Researcher: The target is a bacterial HEPN domain-containing protein, with this sequence: MNDNRVRVLKNKAEQDYTTVTILMSAQGSSPDIIVFHIQQMIEKLLKAFLVKMNVLYRFTHDITYLLEEAINIDGTFRNYYEISELLAPYAVIVRYEEGYEISFEEAEVLLDRALKLREKILCSIT

The starting nanobody, numbered sequentially along its chain, is: QVQLQESGGGLVQAGGSLRLSCAASGITISDNTLAWYRQTPGKQRERIAIILSTGLTIYVDSVKGRFTISRDDAKNTMYLQMNSLIPEDTAVYYCNLYTLEGFKLEHFWGRGTQVTVSS

Structure prediction before any mutation:
Amino acid sequence: MNDNRVRVLKNKAEQDYTTVTILMSAQGSSPDIIVFHIQQMIEKLLKAFLVKMNVLYRFTHDITYLLEEAINIDGTFRNYYEISELLAPYAVIVRYEEGYEISFEEAEVLLDRALKLREKILCSIT
Amino acid sequence: QVQLQESGGGLVQAGGSLRLSCAASGITISDNTLAWYRQTPGKQRERIAIILSTGLTIYVDSVKGRFTISRDDAKNTMYLQMNSLIPEDTAVYYCNLYTLEGFKLEHFWGRGTQVTVSS
């Protein structure tokens, strides 16, 4: 029943990952937009995990909430709390406020840590 | 105490090759992003290659296809294979480890190793 929803979410998260890798290599790309797509990738993957485990979650972009739900199922997800906190502000940051400008170096470290969480999620779904 | 130590630099003829090594101590590299930078006198330090903990690599155009960054997490060591060297590659090469503590990016740097490419 939930396998189609899991597959759709995984595929959309892979589109975010592909977008990130393209933007990382492109001249003139914005680190803010890169991190937005990193956040979107993780959001979709956490939702895919919760759907796979038959856990209902509220409609949200709050990846810290989604991670807490994942921790309730598999406690080893708590190892990724810091990266979820670091990514959470980027769900909306591009549109609404002048804020901290992230560097490419910071986006690269965020990607590196997010990819470890991605690997954890993908292993847990299969 | 985090320490990074480069080795493998030296004098080489144009068209030649060198392999640089960066050995880390006081930190395991397996969870961290690593990079090579280079600097010529009077210019800013330039990042030329990066390798993520997952193995994803990114290069600047001037070295793409000629240089290969790699990591051996078991040996706690990063490498840069430098092929088809040209005189413009002459620089001090620095190994760098990136980490975030909270929202603060921190860099750990090696002391550098000189690479000189003669025509």
């Amino acid at each position: 029943m939930n396998d189609n929803r899991v597959r759709v979410l995984k595929n959309k998260a892979e589109q975010d990952y592909t977008t990130v890798t393209i933007l990382m290599s492109a001249q003139g790309s914005s680190p803010d937009i890169i991190v937005f797509h990193i956040q979107q990738m993780i959001e979709k993957l956490l939702k895919a995990f919760l759907v796979k485990m038959n856990v209902l979650y509220r409609f949200t972009h709050d990846i810290t909430y989604l991670l807490e739900e994942a921790i309730n199922i598999d406690g080893t997800f708590r190892n990724y709390y810091e990266i979820s906190e670091l990514l959470a502000p980027y769900a909306v940051i591009v549109r609404y406020e002048e804020g901290y400008e992230i560097s490419f170096e910071e986006a690269e470290v965020l990607l590196d840590r997010a990819l470890k969480l991605r690997e954890k999620i993908l292993c847990s779904i299969t | 105490q985090v320490q990074l130590q480069e080795s493998g630099g030296g004098l080489v003829q144009a068209g030649g090759s060198l392999r640089l090594s960066c050995a880390a101590s006081g930190i395991t590299i397996s969870d961290n992003t690593l990079a090579w930078y280079r600097q010529t006198p009077g210019k800013q330090r330039e990042r030329i290659a990066i390798i993520l903990s997952t193995g994803l690599t990114i290069y600047v155009d001037s070295v793409k296809g000629r240089f290969t960054i790699s990591r051996d997490d078991a040996k706690n060591t990063m490498y840069l294979q430098m092929n088809s060297l040209i005189p413009e590659d002459t620089a001090v090469y620095y190994c760098n480890l990136y980490t975030l503590e909270g929202f603060k990016l921190e860099h750990f740097w090696g002391r550098g190793t000189q690479v000189t490419v003669s025509s």

Modeller: All structures and binding effects here are computational predictions, not experimental measurements.

Researcher: Is the nanobody's Asp31Tyr variant predicted to be a stronger binder?

Modeller: No, a weaker one. Asp31, in CDR1, forms a salt bridge with the target's Lys116. Tyrosine is bulkier and has no charge to pair with that lysine, which may be the trouble, but the candidate has no reliable pose to inspect. The starting design remains our template.

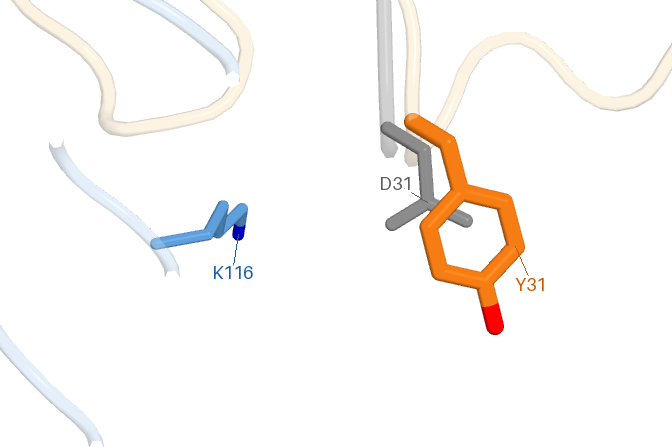
Asp31Tyr beside the target's Lys116, with the old side chain in gray, the new one in orange and target residues in blue. In every panel, a dashed line is a polar contact in that particular model; the description keeps to bonds found in a majority of the models.

Researcher: Describe how a candidate combining Ile50Arg, Leu56Trp and Tyr98Lys is expected to bind compared with the template.

Modeller: More weakly. In the template's CDR2, Ile50 rests against the target's Glu108, while Leu56 grazes its Thr21 and Leu111. Tyr98, in CDR3, lies against the target's Glu105 and Val109. The larger side chains might crowd the interface, but the candidate's placement is uncertain and no single change can be blamed. None is kept.

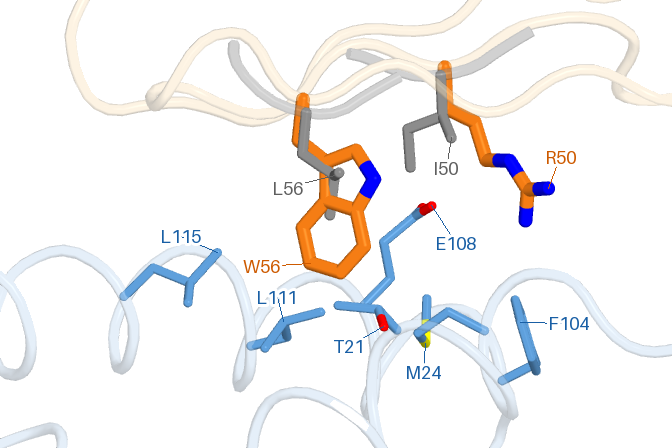
Leu56Trp and Ile50Arg, with target residues including Thr21, Met24, Glu108 and Leu111.

Researcher: Is predicted binding preserved, improved or reduced following Leu52Ile, Glu101Trp and Gly102Leu together?

Modeller: Reduced. Leu52, in CDR2, sits against the target's Leu111 and Asp112. In CDR3, Glu101 brushes the target's Glu82, and the backbone of Gly102 hydrogen-bonds to it. Replacing glycine could restrict the loop, and isoleucine branches closer to the backbone than leucine, but without a trustworthy pose the cause stays open. The template stands.

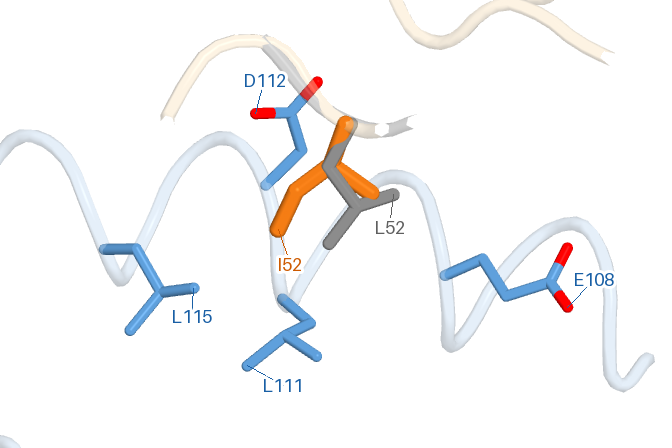
Leu52Ile near the target's Glu108, Leu111, Asp112 and Leu115.

Researcher: Is Thr54Val bad news for modelled binding?

Modeller: No, good news: it rises. Thr54, in CDR2, only skims the target's Asp112, Leu115 and Glu119. Valine is similar in shape, with a methyl in place of the hydroxyl. It settles against Leu115 and Lys116, and its backbone hydrogen-bonds to Asp112. The closer seating on this helix may explain the gain, though it need not be unique to valine. This becomes the template.

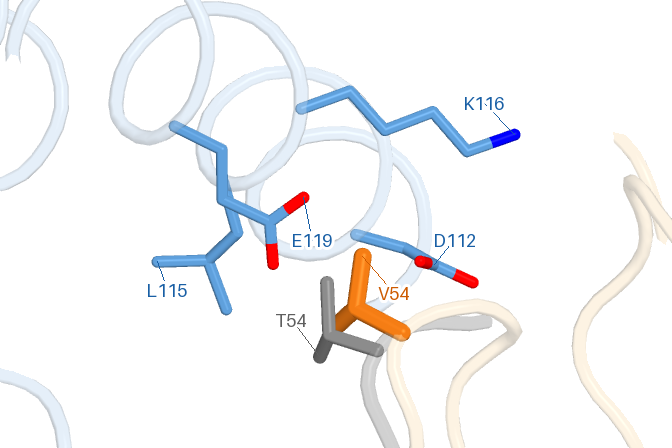
Thr54Val with the target's Asp112, Leu115, Lys116 and Glu119.

Researcher: Is computed binding lower or higher after Tyr98Lys, Thr99Arg and Phe103Gly, all in CDR3?

Modeller: Higher. Lys98 keeps tyrosine's packing against the target's Glu105 and Val109, and turns a hydrogen bond with Glu108 into a salt bridge. Arg99 gives up threonine's hydrogen bond to the target's Arg113 and finds no stable partner. Gly103 hardly reaches the target's Leu86, which phenylalanine covered, but the binder's Leu100 now packs there.

Elsewhere, the binder's Leu105 gains contact with Val109, Leu100 leaves the target's Leu110, and Val54 loses its backbone bond to Asp112. A positive charge plausibly suits this acidic patch, but Lys98 also appeared in an earlier, unsuccessful combination, so the credit belongs to the set. All three changes go forward.

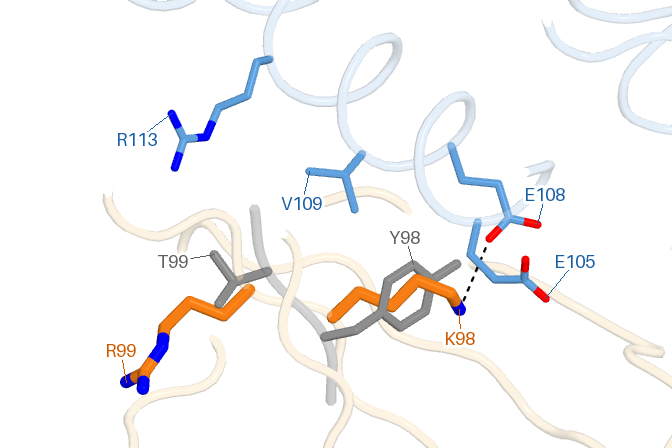
Tyr98Lys and Thr99Arg with the target's Glu105, Glu108, Val109 and Arg113.

Researcher: Does His107Met leave the predicted affinity intact?

Modeller: No, it actually increases, and by a lot. This CDR3 position lies against the target's Glu105 both before and after, so the contacts don't explain such a large effect. Flexible, nonpolar methionine may fit along the glutamate's carbon chain better than a rigid ring does, but that is conjecture. Met107 joins the template.

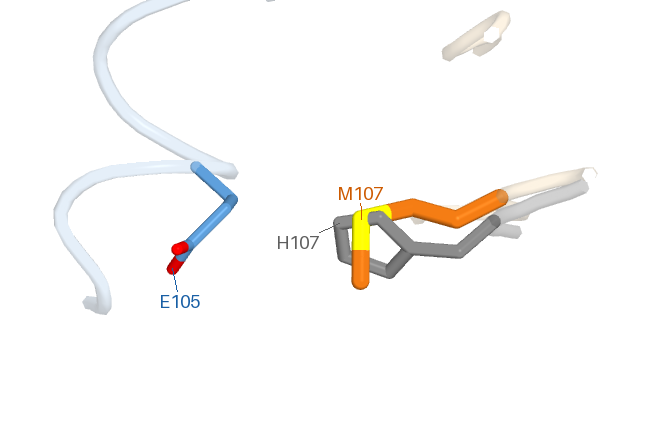
His107Met next to the target's Glu105.

Researcher: Is the Val54Lys variant expected to be a stronger binder?

Modeller: No, a far weaker one. Val54 now nestles against the target's Leu115, Lys116 and Glu119, whereas the lysine candidate has no dependable pose. Although Glu119 offers an opposite charge, a long, positive side chain could crowd the site or be repelled by Lys116. Valine stays.

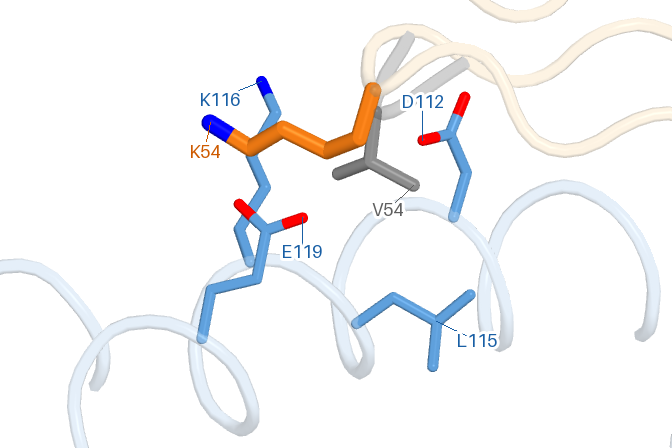
Val54Lys, laid onto the earlier design's pose, with the target's Asp112, Leu115, Lys116 and Glu119.

Researcher: How does the Ser53Thr variant bind in the predictions, compared with the template?

Modeller: About as the template does. Ser53, in CDR2, hydrogen-bonds to the target's Asp112 through both backbone and side chain. Threonine keeps those bonds and adds some packing on Asp112, while the binder's Leu100 gains contact with Arg113. The shared hydroxyl probably matters more than the extra methyl. The template keeps serine.

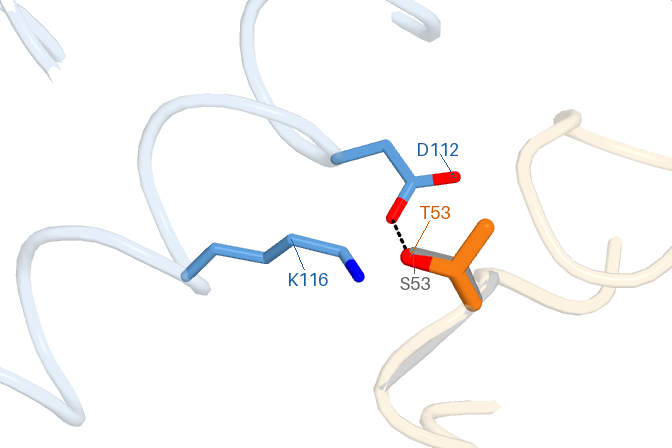
Ser53Thr with the target's Asp112 and Lys116.

Researcher: Is modelled binding preserved, improved or reduced following Ile58Val?

Modeller: Preserved. Either side chain at this CDR2 position rests on the target's Met24 and Ser25, and the nearby binder residue Leu56 picks up contact with Thr21. A slightly smaller branched hydrophobe seems sufficient to cover this patch. With no clear gain, Ile58 remains.

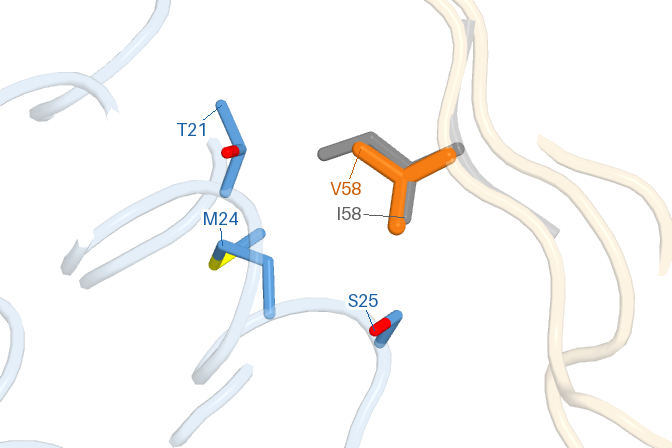
Ile58Val with the target's Thr21, Met24 and Ser25.

Researcher: Is Tyr59Phe bad news for predicted binding?

Modeller: No, it's neutral news. Tyr59 sits in CDR2 at the edge of the interface, only just reaching the target's Ser25, and phenylalanine does the same. The hydroxyl apparently contributes little to the interaction. The template is unchanged.

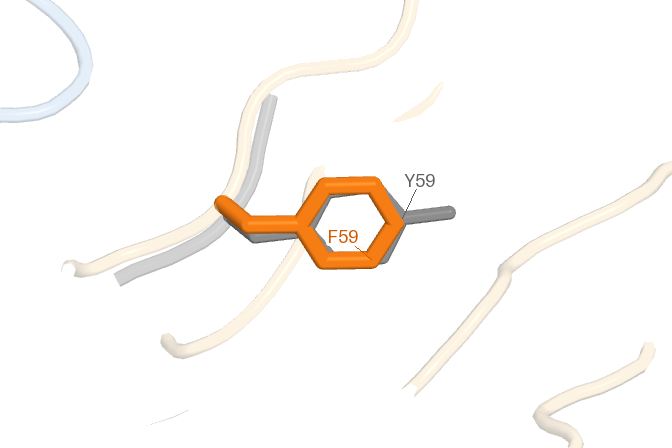
Tyr59Phe, with no target residue close enough to be drawn.

Researcher: Is binding expected to be lower or higher after Leu56Tyr?

Modeller: Lower. Leu56 lightly touches the target's Tyr17, Thr21 and Leu115. Tyrosine presses against Tyr17 and Leu115 and hydrogen-bonds to Arg118, and the binder's Leu100 gains contact with Arg113. Those additions don't account for a loss. Fitting a large ring here may carry a cost, and extra contacts need not mean a better design. Leucine is retained.

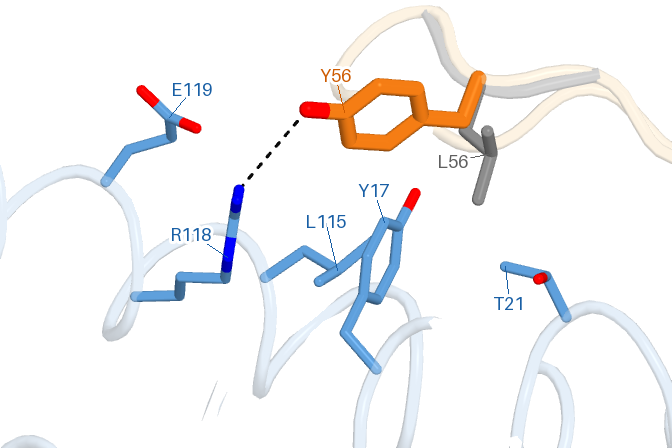
Leu56Tyr with target residues including Tyr17, Leu115 and Arg118.

Researcher: Do Val54Thr, Lys98Tyr and Arg99Asp together leave the computed affinity intact?

Modeller: No, it drops sharply, and the nanobody shifts on the target. Position 54 leaves Leu115, Lys116 and Glu119 for the target's Tyr81 and Glu82, hydrogen-bonding to the latter. Position 98 loses its salt bridge with Glu108 and lands on the target's Ala88, Pro89 and Val92. Arg99 was just brushing Val109, and Asp99 has no lasting contact.

The binder's Arg47, Ile58 and Leu105 also lose their holds on Met24, Ser25 and Glu105, respectively. Removing positive charges and adding a negative one may disfavor the original, acidic site, though the changes aren't separated here. All are discarded.

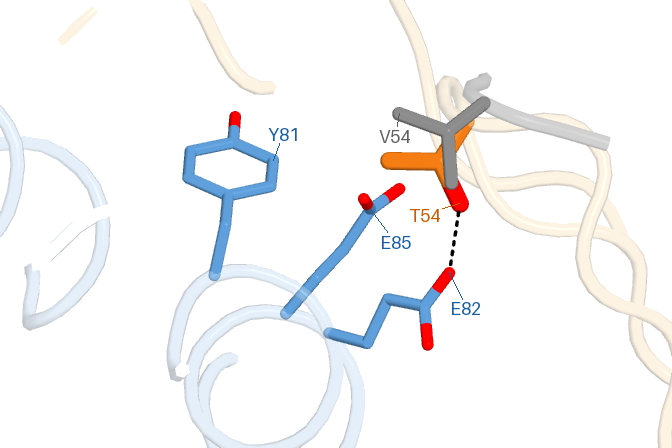
Val54Thr, with the old binder laid onto the new pose, near the target's Tyr81, Glu82 and Glu85.

Researcher: Is the Tyr59Arg variant a stronger binder in the predictions?

Modeller: No, it's weaker. Where tyrosine skimmed the target's Ser25, Arg59 makes a backbone hydrogen bond to it, as does the binder's Asp61. The binder's Leu56 and Leu100 also gain packing on Tyr17 and Arg113, respectively. These contacts don't explain the decline. Since phenylalanine is tolerated, the aromatic ring may help support the nanobody's own structure. Tyr59 stays.

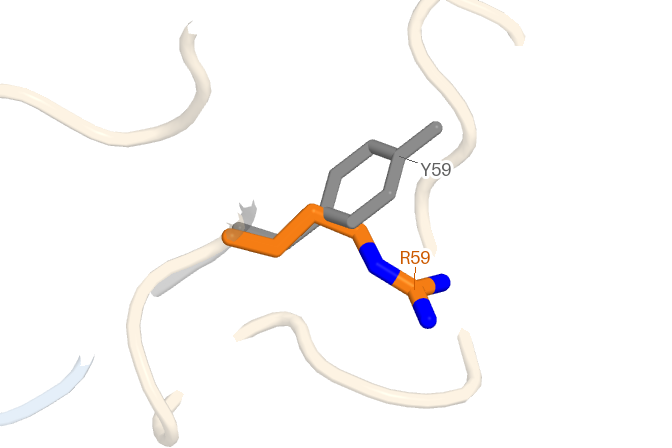
Tyr59Arg, with no target residue near enough to be shown.

Researcher: Describe the expected binding with Val54Thr alone, compared with the template.

Modeller: It is essentially the same. Threonine packs against the target's Leu115 and Lys116 as valine does, missing only Glu119. Valine's earlier advantage therefore seems to depend on the surrounding design, and a compact shape may matter more than being strictly nonpolar. This also points toward the changes at 98 and 99 as the source of that shifted pose. We keep Val54.

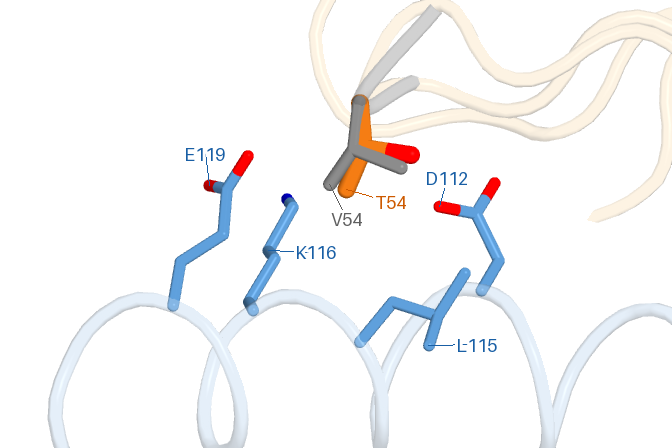
Val54Thr with the target's Asp112, Leu115, Lys116 and Glu119.

Researcher: Is predicted binding preserved, improved or reduced following Leu52Phe?

Modeller: Improved. Leucine contacts the target's Leu111 and Asp112, and phenylalanine keeps them while extending to Glu108 and Leu115. The binder's Ile58 also gains Thr21, and its Leu100 gains Arg113. The broad ring probably fills the space along this helix more completely, burying leucines and the carbon portions of the acidic side chains. Phe52 enters the template.

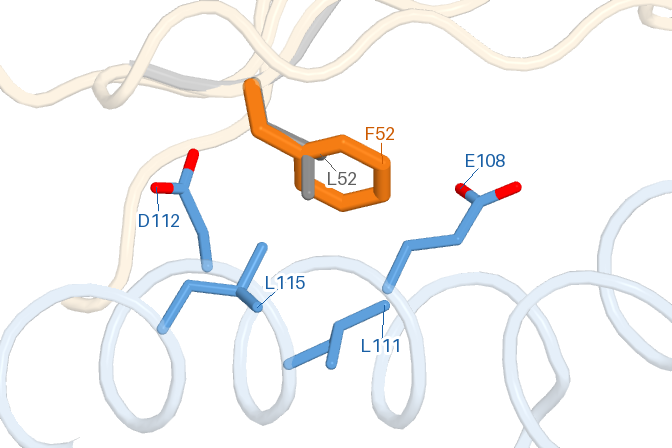
Leu52Phe with the target's Glu108, Leu111, Asp112 and Leu115.

Researcher: Is Leu100Tyr bad news for computed binding?

Modeller: No, it makes little difference. Leu100, in CDR3, lies against the target's Val109 and Arg113, with a backbone hydrogen bond to Arg113. Tyrosine keeps that bond and the Val109 contact, but trades packing on Arg113 for packing on Leu86. The exchange appears to be about even, so leucine stays.

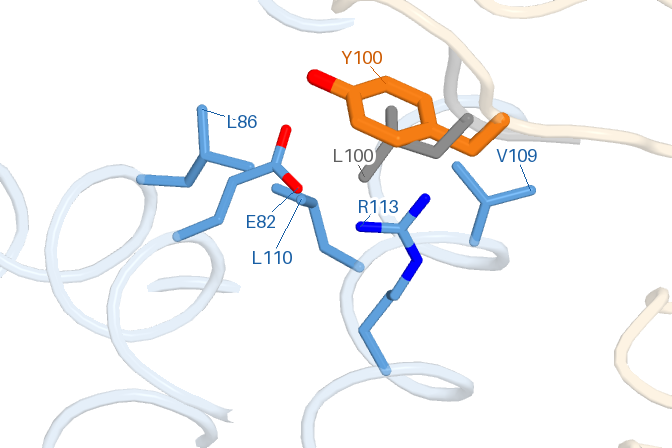
Leu100Tyr with target residues including Leu86, Val109 and Arg113.

Researcher: Which design comes out best overall?

Modeller: The template carrying Leu52Phe, Thr54Val, Tyr98Lys, Thr99Arg, Phe103Gly and His107Met. It has a confidently modelled interface and is predicted to bind far better than the start. Its sequence is: QVQLQESGGGLVQAGGSLRLSCAASGITISDNTLAWYRQTPGKQRERIAIIFSVGLTIYVDSVKGRFTISRDDAKNTMYLQMNSLIPEDTAVYYCNLKRLEGGKLEMFWGRGTQVTVSS

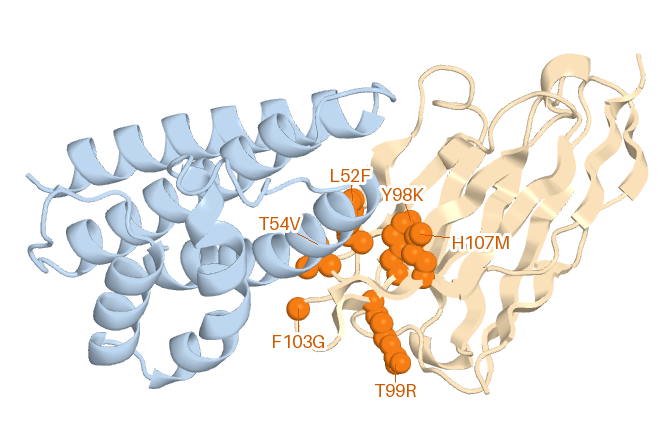
The whole final complex, with the target in pale blue, the binder in pale orange and side chains that differ from the start as orange spheres.

Researcher: What does this target want from a binder?

Modeller: The predictions favor close coverage of the target's helix from Glu105 to Glu119, with complementary polar groups. The binder's Arg47, in the framework, and Lys98 pair with Glu108, Asp31 pairs with Lys116, and the hydroxyls of Thr33 and Ser53 bond to Asp112. Threonine also serves at 53.

For packing, they favor phenylalanine at binder position 52, compact valine or threonine at 54, and methionine at 107, the largest single predicted gain. Leucine or tyrosine at 100 covers the target's Val109, and isoleucine or valine at 58 covers Met24 and Ser25. The binder's Ile50 and Leu105 complete the surface, while 59 does well with an aromatic ring.

The predictions argue against tyrosine at 31 or 56, lysine at 54, arginine at 59, and, more tentatively, removing the positive charges at 98 and 99 together. Added bulk or hydrogen bonds alone are no guarantee of better predicted binding.